Fitting a helical minibinder to RimM

A phenylalanine, perched beside an arginine on a short helix, marks one end of the site considered here. The target is RimM, a ribosome maturation factor from Actinomycetota, and the rest of the site is a spread of strands and loops bearing leucines, prolines and glutamates. The binder has 64 residues and faces it with two helices and an N-terminal loop.

Target sequence: MSSSSTDTAMSGSSAEPPTGARAFLEVGRIEKPHGVRGDVIVRLTTNRVERLAPGAVLHTPTGTLEVVASKSHHDRYLVTFAGVKGREGADELRGYSLWAPPLDDPDELWVHDLIGAEVVDAGGVHRGKVVEVLANPASDLLELDTGALVPVRFVTGVVARERVDVDVPDGLFELA

Starting binder: QNYTEPLFDPEGEKLMEEIAEVMIKFFGTKDKEKQKEYIKRFNELAKKILEFKEEWYEKYYKNR

Predicted starting complex, target first:
Amino acid sequence: MSSSSTDTAMSGSSAEPPTGARAFLEVGRIEKPHGVRGDVIVRLTTNRVERLAPGAVLHTPTGTLEVVASKSHHDRYLVTFAGVKGREGADELRGYSLWAPPLDDPDELWVHDLIGAEVVDAGGVHRGKVVEVLANPASDLLELDTGALVPVRFVTGVVARERVDVDVPDGLFELA
Amino acid sequence: QNYTEPLFDPEGEKLMEEIAEVMIKFFGTKDKEKQKEYIKRFNELAKKILEFKEEWYEKYYKNR
Repeated sequence: MSSSSTDTAMSGSSAEPPTGARAFLEVGRIEKPHGVRGDVIVRLTTNRVERLAPGAVLHTPTGTLEVVASKSHHDRYLVTFAGVKGREGADELRGYSLWAPPLDDPDELWVHDLIGAEVVDAGGVHRGKVVEVLANPASDLLELDTGALVPVRFVTGVVARERVDVDVPDGLFELA
Repeated sequence: QNYTEPLFDPEGEKLMEEIAEVMIKFFGTKDKEKQKEYIKRFNELAKKILEFKEEWYEKYYKNR
């Protein structure tokens, strides 16, 4: 696997990472320069502000950026990246999508690892393939090709892009 | 995250909030009869949100 291969990433939103590697998630976008010292305005596409904590490494189409500092700026964030100097340096970053590897959070699941995987319940019954992951503040939801939704809080194991094991309450797969 | 545009529609957001409320109630009780009731409600809402998504895409893609 080439660590720099992002050619399948269309400009703008996402790249499909190599099979078996940790996924990169799109976490935000650089909107514009701010000021004259190289700071930028960033819009997060997640509610996880730790994505902009000092020391965070974010990936762009042209390489990586390390966060030195960040703070709230209205409904956006003001971010200082290491090595980005002057308004001209910041302007070169305008419009770049930002990606990051998964946070170390046992409740975080990776959309790209789930899509296409076969859902198998605790009884060993195959319940369908994941076609989409729907965001929800209580628990994200797996949408299956059968028309079922499965809260990710019931996921007990994942084999990336192959299988998702779930332990669900009785009745969850019984459609009305 | 892989968000769909129908879920940014106010009706889609409302259905997702109802689903969230049902899940919170489910996780917050040990009463098995209540749990069964909440799962039944969850399935009803799941059907509604998926039907809404399908209708949304049909409306916006078929008419374009």

Every structure and outcome below comes from a structural model, so the effects are plausible predictions that have not been checked by experiment. Each mutant is built on the best design so far, the current lead, and compared with it. Substitutions are always in the binder.

What happens with Ala20 to Ser in the first helix and Ile39 to Val in the second? Result: the pair is favored by the calculation and becomes the current lead. Ala20 rested against the target's Pro137, whereas serine hydrogen bonds to the target's Asn136. Valine keeps isoleucine's contacts with target Pro169 and Gly171 but no longer reaches Leu172. Elsewhere, binder Ile49 and Leu50 gain packing and Met16 loses some. A small hydroxyl plausibly suits the polar asparagine, though neither substitution is tested alone.

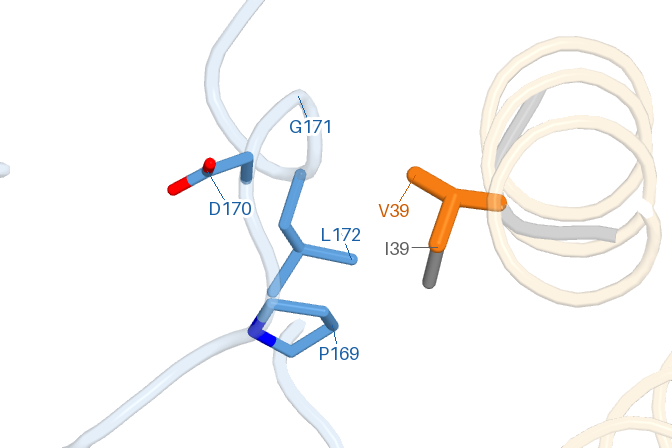
Ile39 to Val beside target Pro169, Gly171 and Leu172, with the old side chain gray, the new one orange and target residues blue. The close-ups each come from a single predicted structure, whose polar contacts are dashed; the text follows the consensus of the predictions, so the two can differ.

How do Glu44 to Val and Ala46 to Tyr fare in the second helix? Result: they are predicted to be very harmful. Glu44 only grazed the target, and valine makes no lasting contact. Ala46 sat on the target's Leu149, and tyrosine spreads onto Gly147 and Ala148 as well, while binder Leu50 loses Ala148 and Leu149. The ring may be crowding out its neighbor.

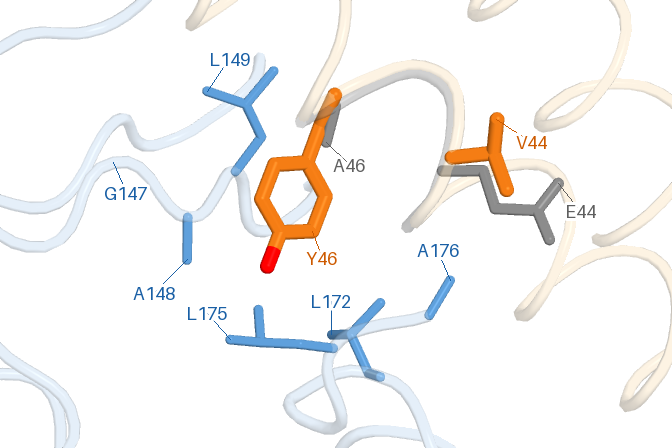
Ala46 to Tyr and Glu44 to Val, with target Gly147, Ala148, Leu149 and Ala176.

What about Ile19 to Thr with Phe27 to Ile, both in the first helix? Result: the calculation strongly disfavors this mutant. Ile19 packed against the target's Leu141, which threonine scarcely reaches. Isoleucine at 27 still meets target Arg153 and Phe154 but lets go of Ser139. The binder shifts, and its Lys53 loses a salt bridge to target Glu132. A branched side chain may be a poor stand-in for a flat ring against arginine and phenylalanine.

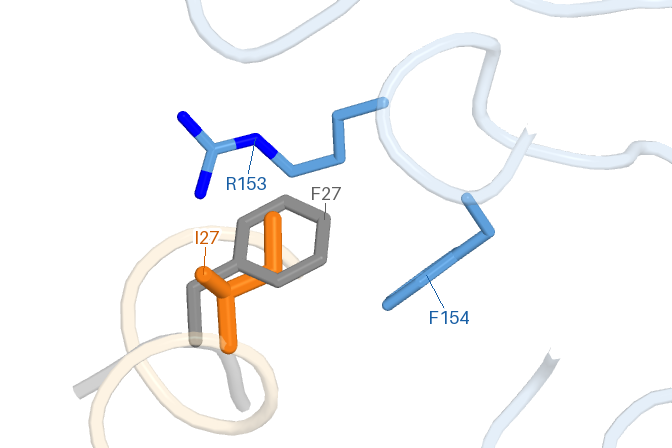
Phe27 to Ile beside target Arg153 and Phe154.

What do Ala46 to Asp and Leu50 to Val do to the second helix? Result: they are predicted to be very harmful. The model cannot place this mutant on the target with confidence, so its contacts are unknown. The original residues covered target Leu149, with Leu50 also reaching Glu143, Gly147 and Ala148. Putting a charge against a leucine while shortening the adjacent hydrophobic side chain is a likely cause.

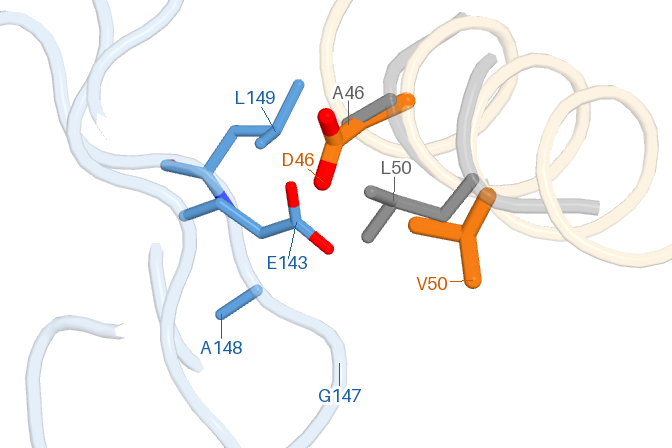
Leu50 to Val and Ala46 to Asp, laid onto the earlier pose beside target Glu143, Gly147, Ala148 and Leu149.

How does Ile24 to Thr combine with Phe27 to Leu? Result: the combination is disfavored by the calculation. Threonine only brushes the target's Ala138, on which isoleucine packed. Leucine retains target Arg153 but loses Ser139 and Phe154. The end of the first helix covers less of the target, and the missing ring is again a suspect.

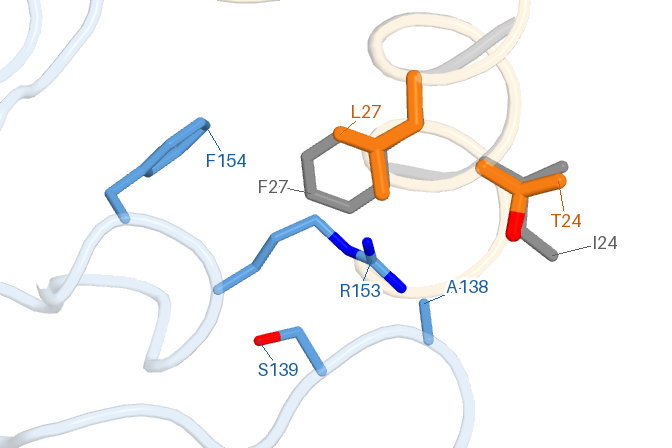
Phe27 to Leu and Ile24 to Thr, with target Ala138, Ser139, Arg153 and Phe154.

What follows from Leu7 to Phe in the N-terminal loop and Lys59 to Ala in the second helix? Result: the pair is predicted to be helpful, and it joins Ser20 and Val39 in the current lead. Phenylalanine packs on the target's Leu134 as leucine did, and binder Met16 regains its own contact there. Position 59 has no lasting target contact in either form. A broader hydrophobic cover for Leu134 is a reasonable explanation, but the alanine could also contribute.

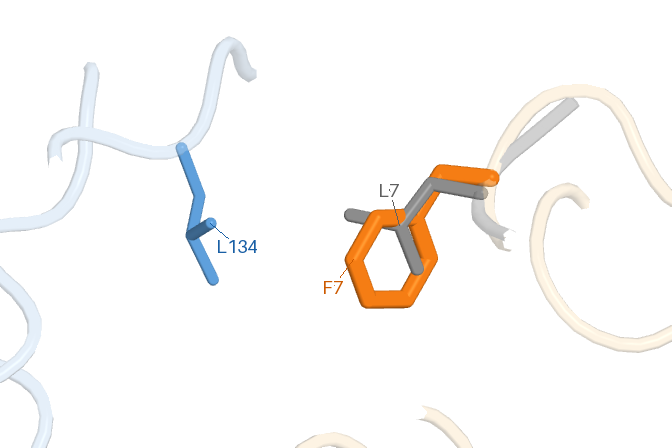
Leu7 to Phe beside target Leu134.

What is the effect of Tyr3 to Pro in the loop and Glu17 to Ala in the first helix? Result: they are predicted to be harmless, with no real gain, so the current lead stays. Proline gives up tyrosine's contact with the target's Pro61, position 17 stays clear of the target, and the binder shifts. That outlying tyrosine contact appears dispensable.

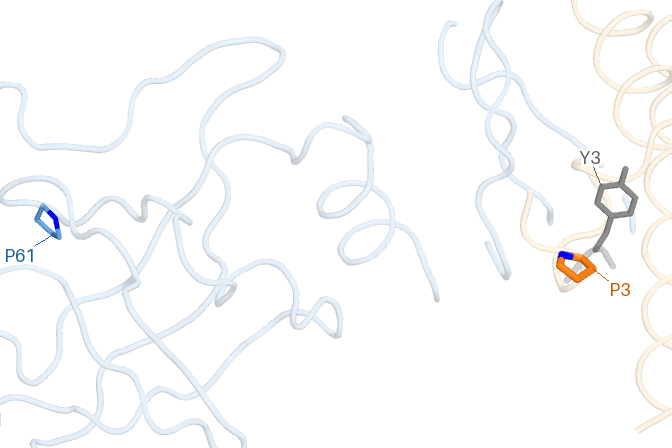
Tyr3 to Pro beside target Pro61.

And Gln35 to Glu with Trp56 to Phe, both in the second helix? Result: the calculation disfavors them. Neither original residue held a steady contact, and only the glutamate acquires one, with the target's Pro169. The binder moves, its Phe7 and Met16 leave target Leu134, and its Ile24 leaves Ala138. Those losses may account for the outcome, but the contacts do not show what prompts the move.

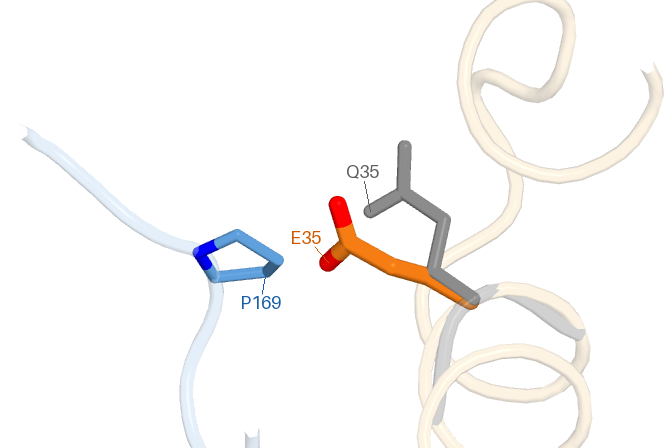
Gln35 to Glu beside target Pro169.

What happens with Ile24 to Lys and Phe42 to His? Result: this mutant is predicted to be harmful. Lysine packs on the target's Ala138 much as isoleucine did. Phe42, in the second helix, lay among target Leu141, Leu149, Pro151 and Leu172. Histidine keeps the last two and hydrogen bonds to the backbone of Leu149, but loses packing on Leu141 and Leu149 as the pose changes. A polar ring probably suits this greasy patch less well, even with a hydrogen bond.

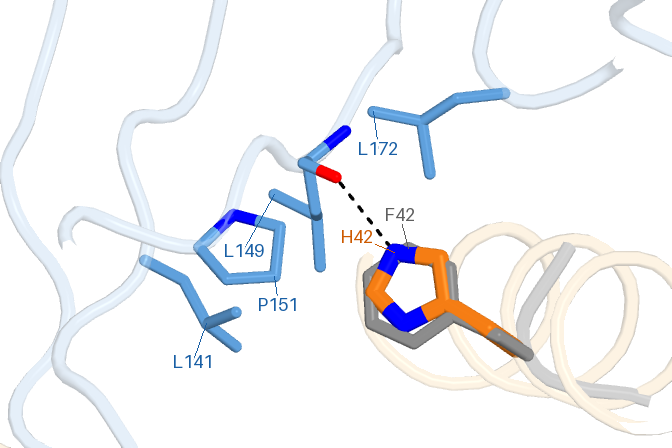
Phe42 to His among target Leu141, Leu149, Pro151 and Leu172.

How about Ile24 to Leu with Asn43 to Ile? Result: they are predicted to be harmless, and the current lead is kept. Leucine maintains the contact with target Ala138. Isoleucine at 43, in the second helix, cannot make asparagine's hydrogen bond to the backbone of target Gly171, but still packs on Leu172 and Leu175. The binder shifts, and that hydrogen bond seems optional.

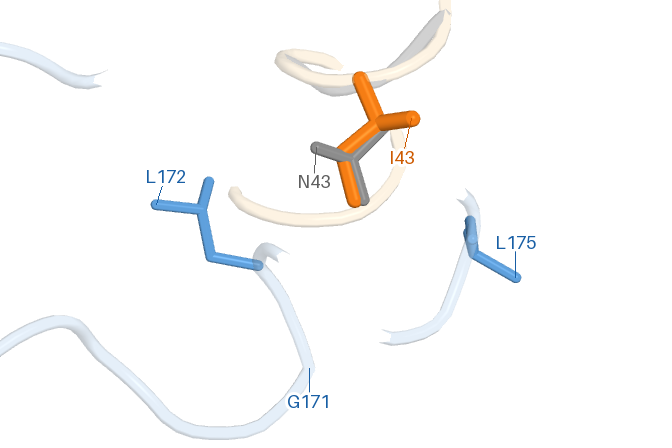
Asn43 to Ile beside target Gly171, Leu172 and Leu175.

What does Ile24 to Lys do when paired with Phe26 to Leu? Result: the calculation neither favors nor disfavors the pair. Lysine again lies on target Ala138, and leucine preserves the ring's contacts with target Phe154 and Pro169. Binder Phe27 picks up target Pro151. Since Lys24 is tolerated here, His42 looks the likelier cause of the earlier setback.

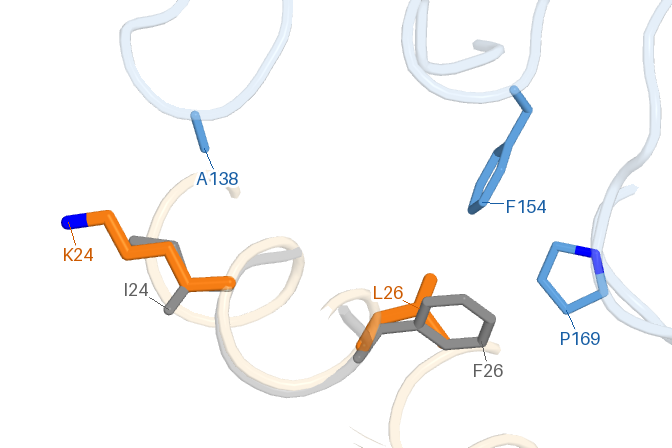
Phe26 to Leu and Ile24 to Lys, with target Ala138, Phe154 and Pro169.

What comes of Phe8 to Ser in the loop and Lys53 to Glu in the second helix? Result: the mutant is predicted to be harmless, though no advance. Serine loses the ring's packing on target Trp99. Lys53 formed salt bridges with target Glu132 and Glu143, and glutamate instead puts a like charge near Glu143. The binder shifts, but the contacts do not explain why this reversal costs so little.

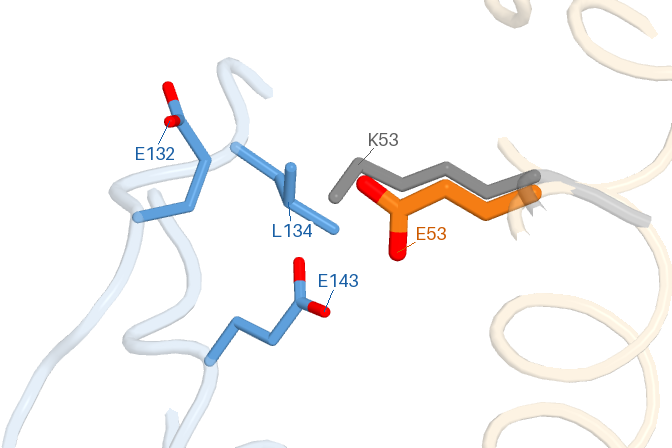
Lys53 to Glu near target Glu132, Leu134 and Glu143.

How does Glu5 to His in the loop fare alongside Lys53 to Val? Result: the pair is strongly disfavored by the calculation. Position 5 has no steady target contact before or after. Valine forfeits the salt bridges and makes nothing in their place, and the pose moves. Glutamate lost those bridges too, so valine's short, branched shape, which helices tend to dislike, may matter as well.

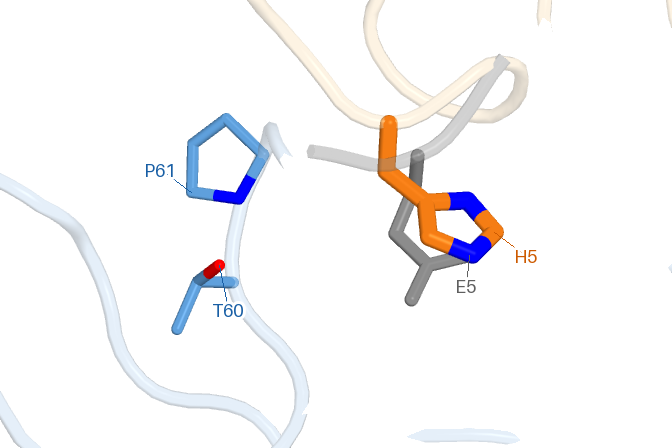
Glu5 to His, with target Thr60 and Pro61.

What about Met16 to Ile in the first helix with Lys53 to Leu? Result: these substitutions are predicted to be harmful. Isoleucine retains the backbone hydrogen bond to target Asn136 but loses methionine's packing on Leu134 and Leu141. Leucine at 53 trades the salt bridges for a glancing touch on target Leu134. Methionine's flexible reach may be missed, although either change could be responsible.

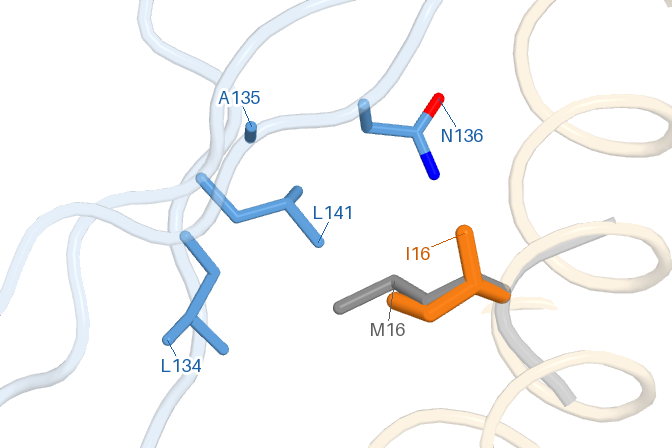
Met16 to Ile beside target Leu134, Asn136 and Leu141.

What happens with Glu44 to Met and Lys53 to Asn? Result: the calculation disfavors them heavily. Neither new side chain holds on to the target, the salt bridges disappear, and binder Phe7 and Met16 come off target Leu134 as the pose changes. Taken together, the variants at 53 hint that a long, charged, helix-friendly residue fits best, but each came with a second substitution.

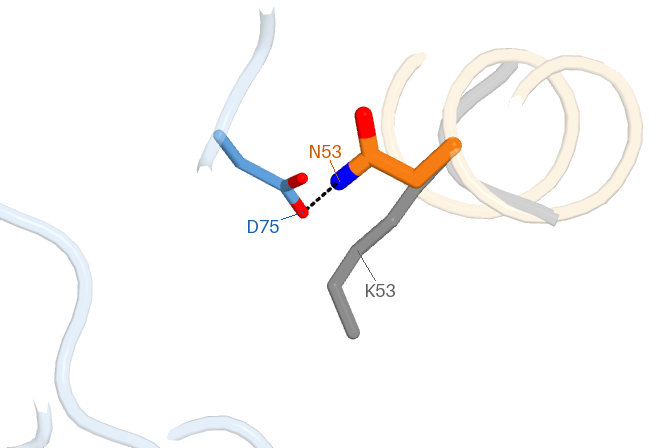
Lys53 to Asn, shown with target Asp75.

How do Ile19 to Asn and Glu44 to Phe work together? Result: they are predicted to be harmless, leaving the current lead in place. Ile19 only skims the target in that design, while asparagine hydrogen bonds to target Asn136. In the shifted pose, binder Ser20 switches from Asn136 to the backbone of Ala138, so the new bond looks like an exchange. Phe44 stays off the target. This tolerance suggests that the substitutions at 27, 46 and 53 drove the earlier losses involving 19 and 44.

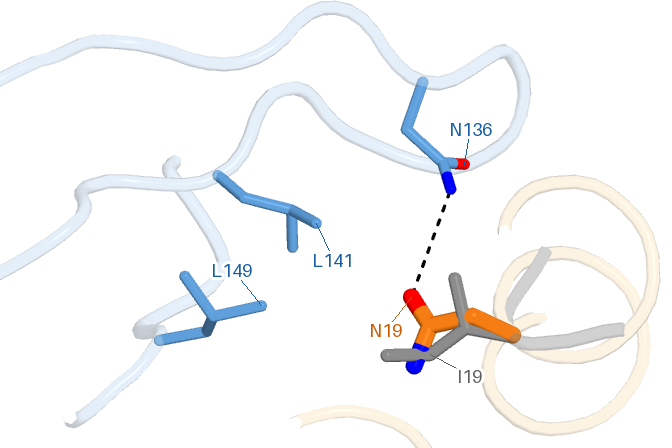
Ile19 to Asn near target Asn136, Leu141 and Leu149.

What is the effect of Thr4 to Val in the loop with Phe27 to Trp? Result: this mutant is disfavored by the calculation. Unlike threonine, valine engages the target, packing on Glu132 and Leu134 and making backbone hydrogen bonds with Val133 and Ala135. Tryptophan adds target Pro151 to phenylalanine's contacts. However, the binder shifts and its Phe7 and Met16 lose Leu134. The rearranged loop may displace better packing, or the larger ring may fit poorly.

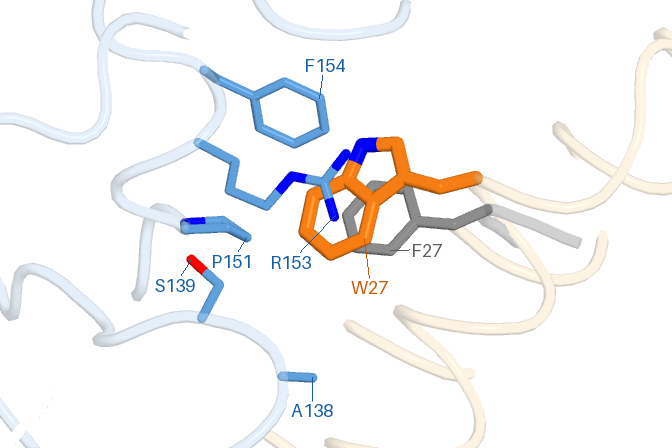
Phe27 to Trp beside target Ser139, Pro151, Arg153 and Phe154.

What do Thr4 to Ser and Asn43 to Val do? Result: they are predicted to be harmless but bring no improvement. Position 4 remains without a steady contact. Valine drops the hydrogen bond to target Gly171, keeps Leu172 and Leu175, and adds Ala176, while binder Lys47 gains contacts with Leu175 and Ala176. As with isoleucine, packing seems sufficient at 43.

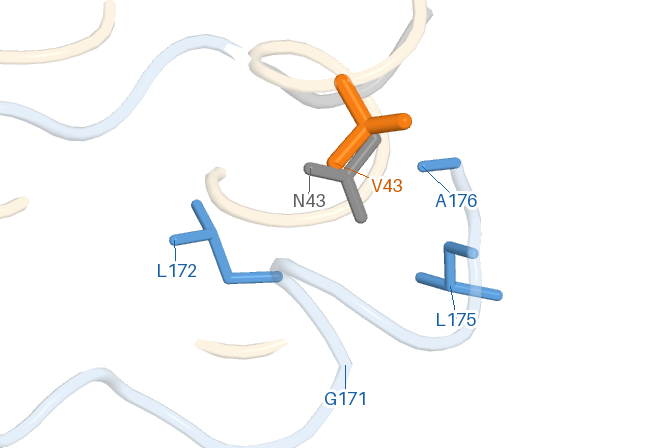
Asn43 to Val beside target Gly171, Leu172, Leu175 and Ala176.

The best design overall carries Leu7 to Phe, Ala20 to Ser, Ile39 to Val and Lys59 to Ala. The calculation favors it over the starting binder and is confident in its interface.

Final binder: QNYTEPFFDPEGEKLMEEISEVMIKFFGTKDKEKQKEYVKRFNELAKKILEFKEEWYEAYYKNR

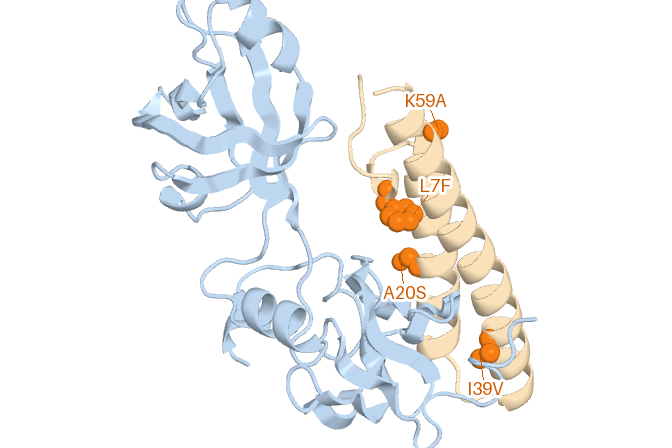
The final complex, with the target pale blue, the binder pale orange and the side chains changed from the start as orange spheres.

For this target, the predictions favor continuous hydrophobic cover, with binder Phe7 and Met16 on target Leu134, Met23 across Leu141 and Pro151, and Phe42 among Leu141, Leu149, Pro151 and Leu172. They favor a small Ala46 beside Leu50 over target Leu149, and phenylalanine at 27 against Arg153 and Phe154, where both aliphatic replacements and a larger ring appeared in poorer mutants. The preferred design also has a serine at 20 for target Asn136 and a valine at 39 on Pro169. Lys53 complements target Glu132 and Glu143, although glutamate is tolerated there.

Binder positions 3, 8, 19, 24, 26, 43 and 44 each accept at least one substitution at little predicted cost. Since all substitutions came in pairs, the cautions are inferences, but the predictions argue against bulk or charge at 46, a polar ring at 42, shorter uncharged residues at 53, and new contacts that come at the expense of the packing of Phe7 and Met16 on the target's Leu134.